# Antibody substitutions against the trigger factor PPIase domain

The target is the FKBP-type PPIase domain of trigger factor from *Helicobacter hepaticus*.

Target sequence: DDTAQIDFEGFVDGKAFEGGKGENFNLAIGSNQFIPGFEDALIGMKNGEKRTIKVTFPEQYQAKHLAGKEASFDVTLHKILQKELP

Starting antibody Fv, with heavy (H:) and light (L:) chains each numbered sequentially: VH: EVQLVESGAEVKKPGASVKVSCKASGYTFTDHFIHWVRQAPGQRLEWMGWILPYSGDTKYSQKFQDRVTITRDTSASTAYMELSSLRSEDTAIYYCARPPDIDPSEILRIYEGILAYWGQGTLVTVSS VL: QSALTQPASVSGSPGQSITISCTGTSSDIGKYNQVSWFQQHPGKAPKLMLYDVSKRPSGVSSRFSGSKSGNTASLTISGLQAEDEADYYCSSPASITTLVFGGGTKLTVL

All structures and effects described here come from computation, and none has been confirmed by experiment.

## H:P104D

In the starting design, our first reference, H:P104 in CDR-H3 rests against target E18. With aspartate there, predicted binding is essentially unchanged. H:D104 only grazes target G19, which suggests that the proline's contact contributes little. The reference stays.

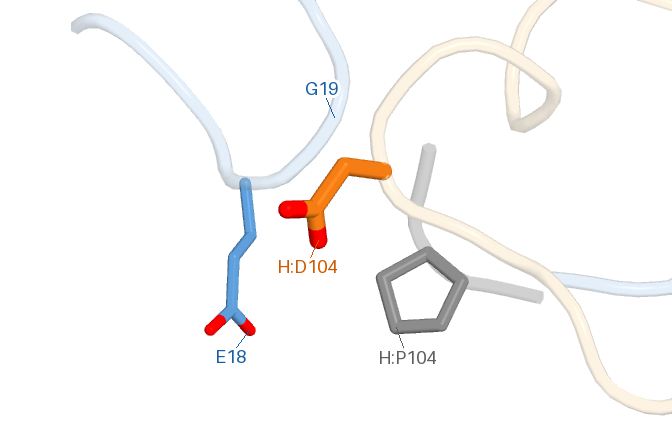
H:P104D beside target E18 and G19, with the old side chain in gray, the new one in orange and target residues in blue. Dashes in these pictures mark polar contacts in a single prediction; the text follows the consensus of the predictions, so the two can differ.

## H:Y54G

H:Y54 in CDR-H2 hydrogen-bonds to the backbone of target Y61 and lies against target K64, in a helix. Replacing it with glycine weakens predicted binding. The variant cannot be placed confidently on the target, so the lost side-chain contacts are only a plausible explanation.

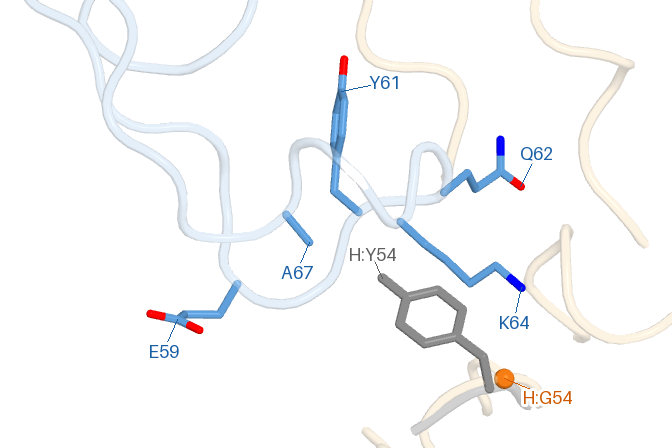
H:Y54G near target Y61, Q62 and K64.

## H:R109K and H:I110V

In CDR-H3, H:R109 leans on target F34 and hydrogen-bonds through its backbone to target Y61, while H:I110 just brushes target Q33 and P36. Substituting lysine and valine leaves predicted binding about level. H:K109 keeps the arginine's contacts, and H:V110 forms a backbone-to-backbone hydrogen bond with target Q33. These conservative substitutions appear tolerated, but neither is kept.

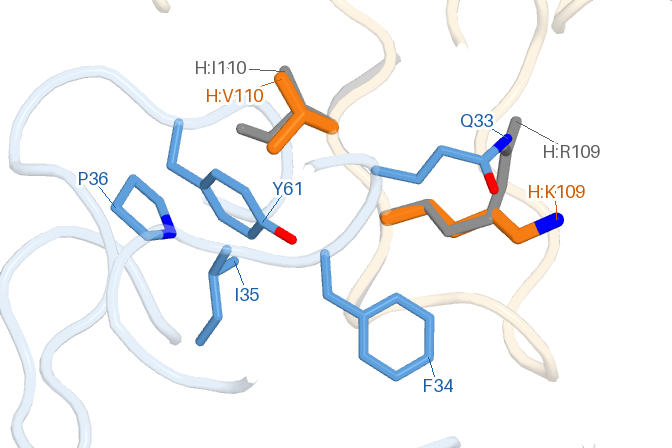
H:R109K and H:I110V with target Q33 to P36 and Y61.

## H:Y54F

Phenylalanine removes only the hydroxyl from H:Y54, the residue that contacts target K64 and the target Y61 backbone. Predicted binding is weaker. The ring still meets K64, but the hydrogen bond is gone, suggesting that a ring with no polar tip is not enough here.

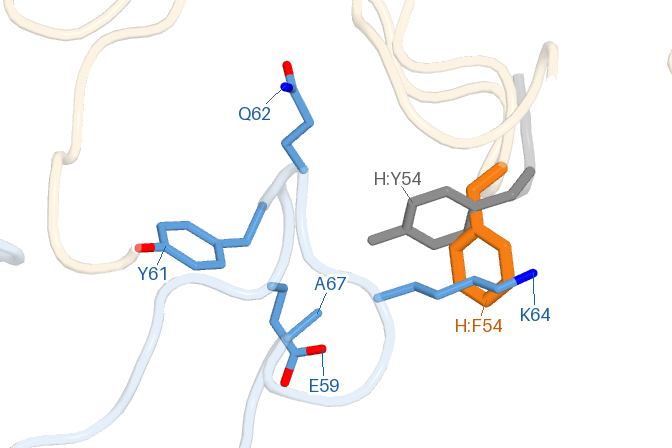
H:Y54F near target Y61, Q62 and K64.

## L:N33M and L:I96L

L:N33 in CDR-L1 sits against target S31, and their backbones share a hydrogen bond. L:I96 in CDR-L3 touches target P36. With methionine and leucine in their places, predicted binding is stronger, and this variant becomes the reference.

L:M33 keeps the S31 contacts and also reaches target Q33, while L:L96 stays on P36. New hydrogen bonds join H:R109 to target Q33 and L:Q34 to the target N32 backbone, although H:L108 loses contact with target F17. The longer, flexible methionine may fit this loop more closely, but the gain belongs to the pair.

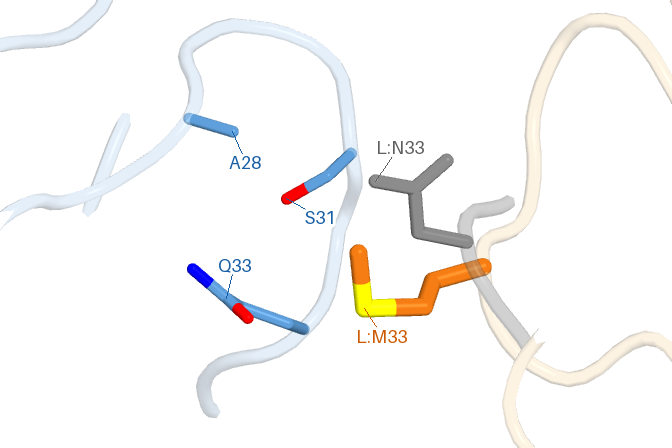
L:N33M with target A28, S31 and Q33.

## H:D31Y and H:I102S

H:D31 in CDR-H1 hardly reaches target Q62, whereas H:I102 in CDR-H3 is in contact with target Q62 and A63. The variant carrying tyrosine and serine has much weaker predicted binding and is set aside. Its position on the target is uncertain. Added bulk at H:31 or lost hydrophobic contact at H:102 could be responsible, and the two cannot be separated.

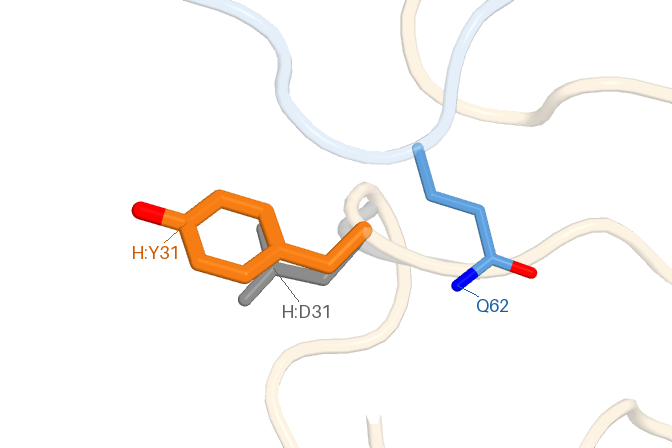
H:D31Y near target Q62, with the variant laid onto the reference's pose.

## H:D57L and H:R109S

H:D57 in CDR-H2 touches target Q60 and hydrogen-bonds to it. H:R109 now has hydrogen bonds to target Q33 and Y61 as well as its contact with target F34. Changing them to leucine and serine makes little difference to predicted binding, so the reference stands.

H:L57 still touches Q60, but H:S109 only skims the arginine's partners. Elsewhere, H:L108 regains target F17 and H:F33 loses target Y61. The missing hydrogen bonds may be worth little, or the two substitutions may offset each other.

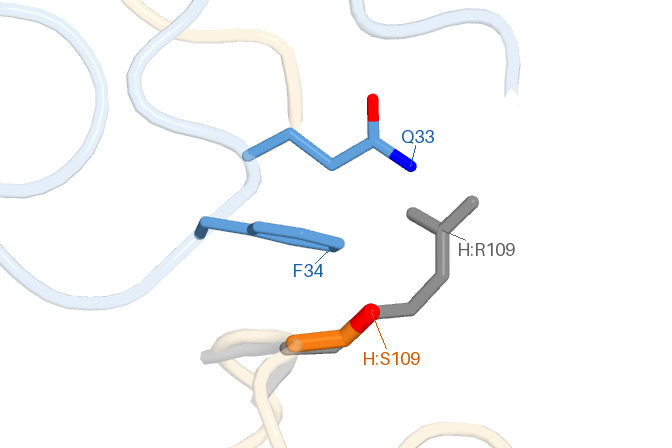
H:R109S with target Q33 and F34.

## H:I110S and L:K31L

In this reference, H:I110 nestles against target F34 and I35 and pairs its backbone with that of target Q33. L:K31 in CDR-L1 makes a backbone hydrogen bond to target N32. Serine and leucine at these positions give weaker predicted binding.

H:S110 keeps the backbone bond but loses the hydrophobic packing, and L:L31 retains only glancing contact with target G30 to N32. Either loss could account for the result, and both substitutions are dropped.

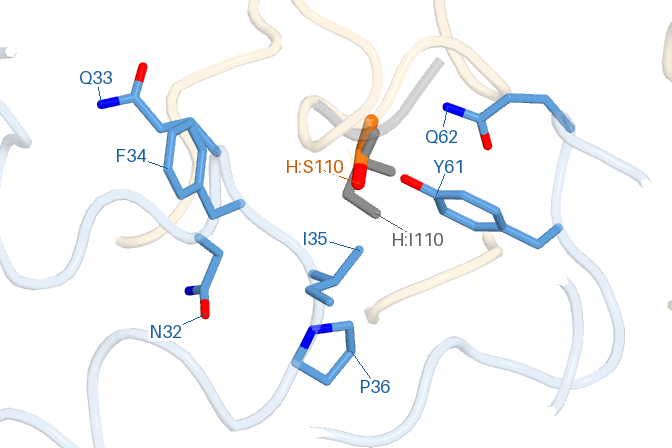
H:I110S with target N32 to P36, Y61 and Q62.

## H:Y54G with the revised light chain

Glycine again replaces H:Y54, which still contacts target K64 and the target Y61 backbone. Predicted binding comes out weaker than the reference. H:G54 makes no consistent contact with the target, and H:F33 also loses target Y61. The tyrosine probably helps seat the heavy chain against this stretch.

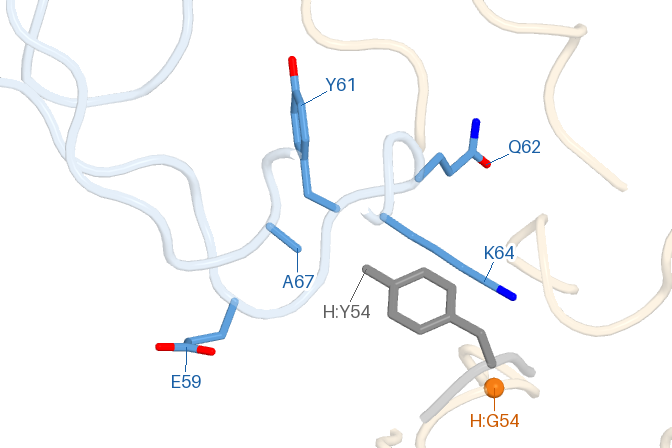
H:Y54G near target Y61, Q62 and K64.

## H:E112Q

H:E112 in CDR-H3 has only a faint contact with target Q62. Glutamine, similar in size but uncharged, strengthens predicted binding, and the variant becomes the reference.

H:Q112 lightly touches target Q60, Y61 and Q62. H:L108 recovers target F17, while H:I102 loses target A63. These small shifts do not clearly explain the gain. A negative charge may be unwelcome beside a loop that carries target E59 and presents backbone carbonyls.

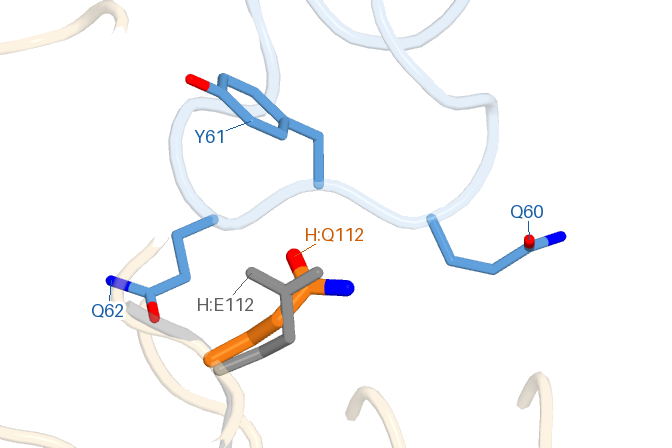
H:E112Q with target Q60, Y61 and Q62.

## H:Y54G and L:M33N

H:Y54 now contacts only target K64, and L:M33 touches target S31 while sharing a backbone hydrogen bond with it. This variant combines glycine at H:54 with a return to asparagine at L:33. Predicted binding is far weaker.

H:G54 has no lasting contact, while L:N33 preserves the interactions with S31. L:Y32 picks up target N32, but L:Q34 loses its hydrogen bond there. The drop exceeds that from H:Y54G alone in earlier references, hinting that the methionine matters too. The reference keeps both residues.

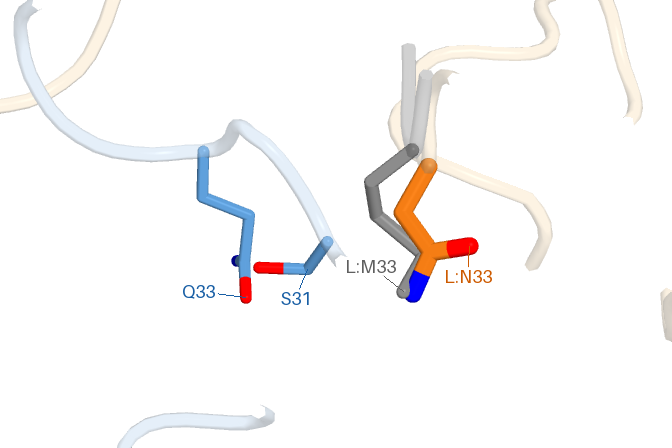
L:M33N with target S31 and Q33.

## H:D57E and H:I102V

Here H:D57, which touches and hydrogen-bonds to target Q60, is lengthened to glutamate, and H:I102, which rests on target Q62, is shortened to valine. The pair weakens predicted binding and is not kept. Both new residues make the same contacts as the old ones, leaving the loss unexplained and neither substitution singled out.

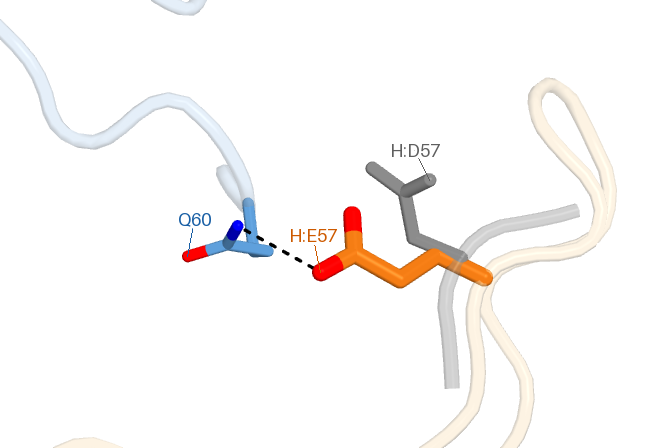
H:D57E with target Q60.

## H:F33L

The ring of H:F33 in CDR-H1 lies against target Q60 and Y61. With leucine instead, predicted binding becomes much weaker.

H:L33 shifts to target Q62, touching it and making a backbone hydrogen bond, and the H:T58 backbone bonds to target Q60. However, the hydrogen bonds from H:D57 to target Q60 and from L:Q34 to target N32 disappear, as does the contact of H:I107 with target F17. Such scattered changes suggest that the flat ring helps position the whole interface.

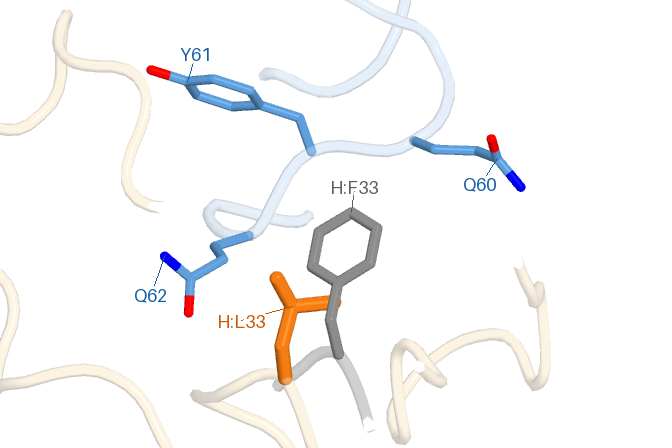
H:F33L with target Q60, Y61 and Q62.

## H:Y54R

Arginine takes the place of H:Y54, which rests on target K64. The result is weaker predicted binding.

H:R54 touches K64 and even restores the hydrogen bond to the target Y61 backbone, while H:I102 gains target A63 and H:L108 loses target F17. That bond is evidently not sufficient. A flexible, positive side chain probably suits the neighboring lysine less well than tyrosine's neutral ring and polar tip.

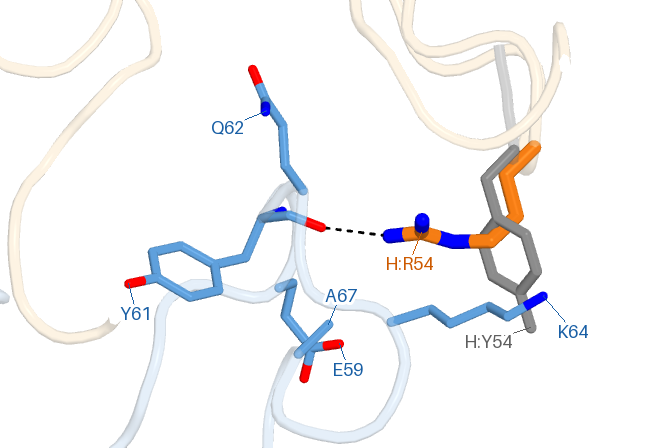
H:Y54R near target Y61, Q62 and K64.

## H:L52I

H:L52 in CDR-H2 presses against target Q60. Its isomer isoleucine yields weaker predicted binding, so leucine stays. H:I52 still touches Q60, but H:F33 and H:D57 both lose their hold on that residue, including the hydrogen bond. Branching closer to the backbone may disturb how these side chains fit around the glutamine.

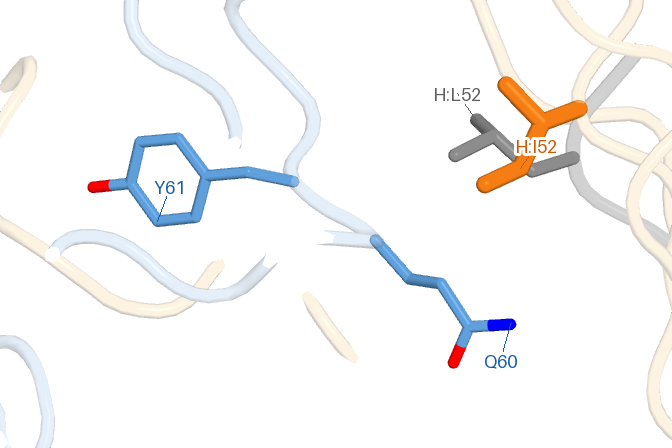
H:L52I with target Q60 and Y61.

## H:R109K

Lysine now replaces H:R109 on its own, at a position that contacts target F34 and hydrogen-bonds to target Q33 and Y61. Predicted binding holds about steady, and the arginine is retained. H:K109 loses the bond to Q33 but keeps the F34 contact and its backbone bond to Y61. As the earlier serine variant also suggests, the Q33 bond seems dispensable.

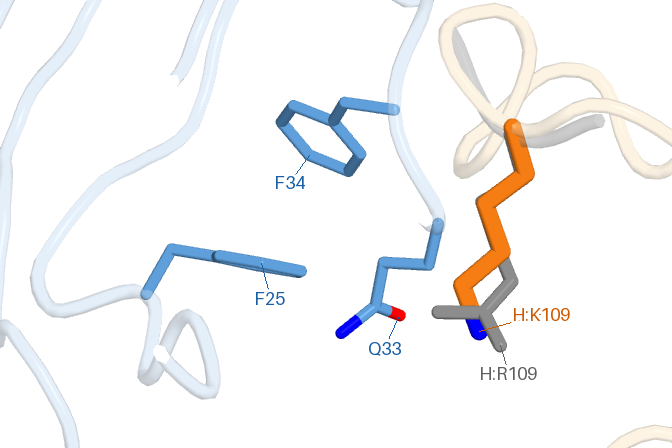
H:R109K with target F25, Q33 and F34.

## H:Y111R

H:Y111 in CDR-H3 lies against target Q62. Substituting arginine makes predicted binding much stronger, and this variant becomes the reference.

H:R111 still touches Q62. Its neighbor H:Q112 gains a hydrogen bond to the target Q60 backbone, while L:Q34 loses its bond to target N32. Arginine may let CDR-H3 settle more closely, and its charge may suit this acidic domain. No salt bridge appears, however, and the contacts do not fully explain so large a gain.

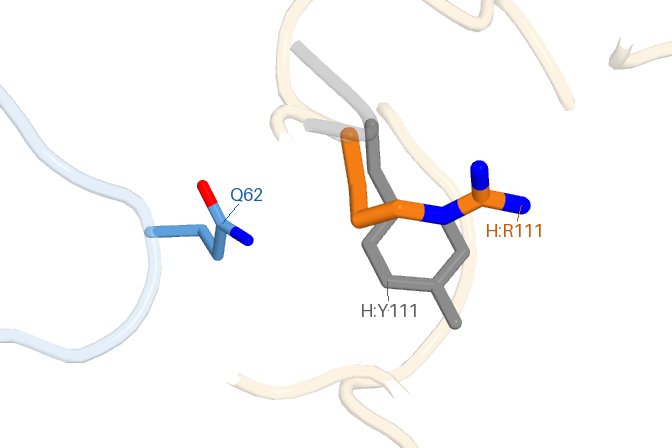
H:Y111R with target Q62.

## The resulting design

The best design carries L:N33M, L:I96L, H:E112Q and H:Y111R. Its predicted binding is much stronger than that of the starting antibody, and its interface is modelled with confidence.

Final sequence: VH: EVQLVESGAEVKKPGASVKVSCKASGYTFTDHFIHWVRQAPGQRLEWMGWILPYSGDTKYSQKFQDRVTITRDTSASTAYMELSSLRSEDTAIYYCARPPDIDPSEILRIRQGILAYWGQGTLVTVSS VL: QSALTQPASVSGSPGQSITISCTGTSSDIGKYMQVSWFQQHPGKAPKLMLYDVSKRPSGVSSRFSGSKSGNTASLTISGLQAEDEADYYCSSPASLTTLVFGGGTKLTVL

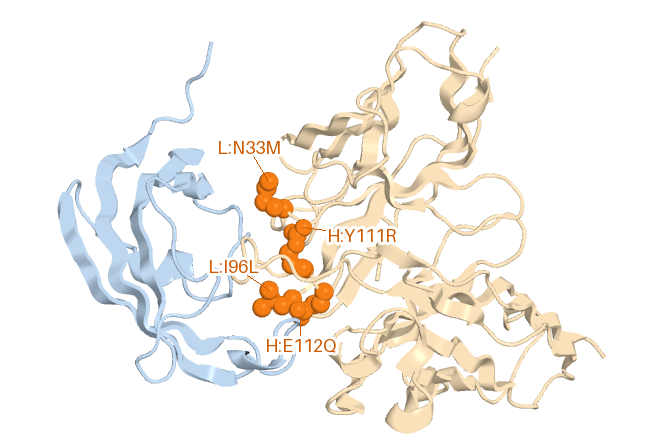
The final complex, with the target in pale blue, the antibody in pale orange and side chains that differ from the start as orange spheres.

## What the predictions favor against this target

The modelled interface centers on hydrophobic CDR-H3 residues. H:L108 sits among target F8, F17, F34, F57 and F73 and pairs its backbone with target I35. H:I107 covers target F17, G19, A63 and L66. Neither was substituted, so their importance is inferred from contacts alone. Beside them, the results are consistent with keeping H:110 hydrophobic.

Along target Q60 to K64, the predictions favor an exact fit: an aromatic ring at H:33, leucine at H:52 and tyrosine at H:54. They also favor arginine at H:111 and neutral glutamine at H:112, both of which make CDR-H3 more positive. On the target loop from S31 to P36, they favor methionine at L:33 together with leucine at L:96. H:104 and H:109 appear more forgiving.

The substitutions to avoid are leucine at H:33, isoleucine at H:52, and glycine, phenylalanine or arginine at H:54. Shrinking H:I102 or turning H:I110 into serine also calls for caution, though these were tested only alongside other substitutions. An added hydrogen bond is no guarantee of stronger predicted binding, and around target Q60 and K64, side-chain shape and charge appear to matter at least as much.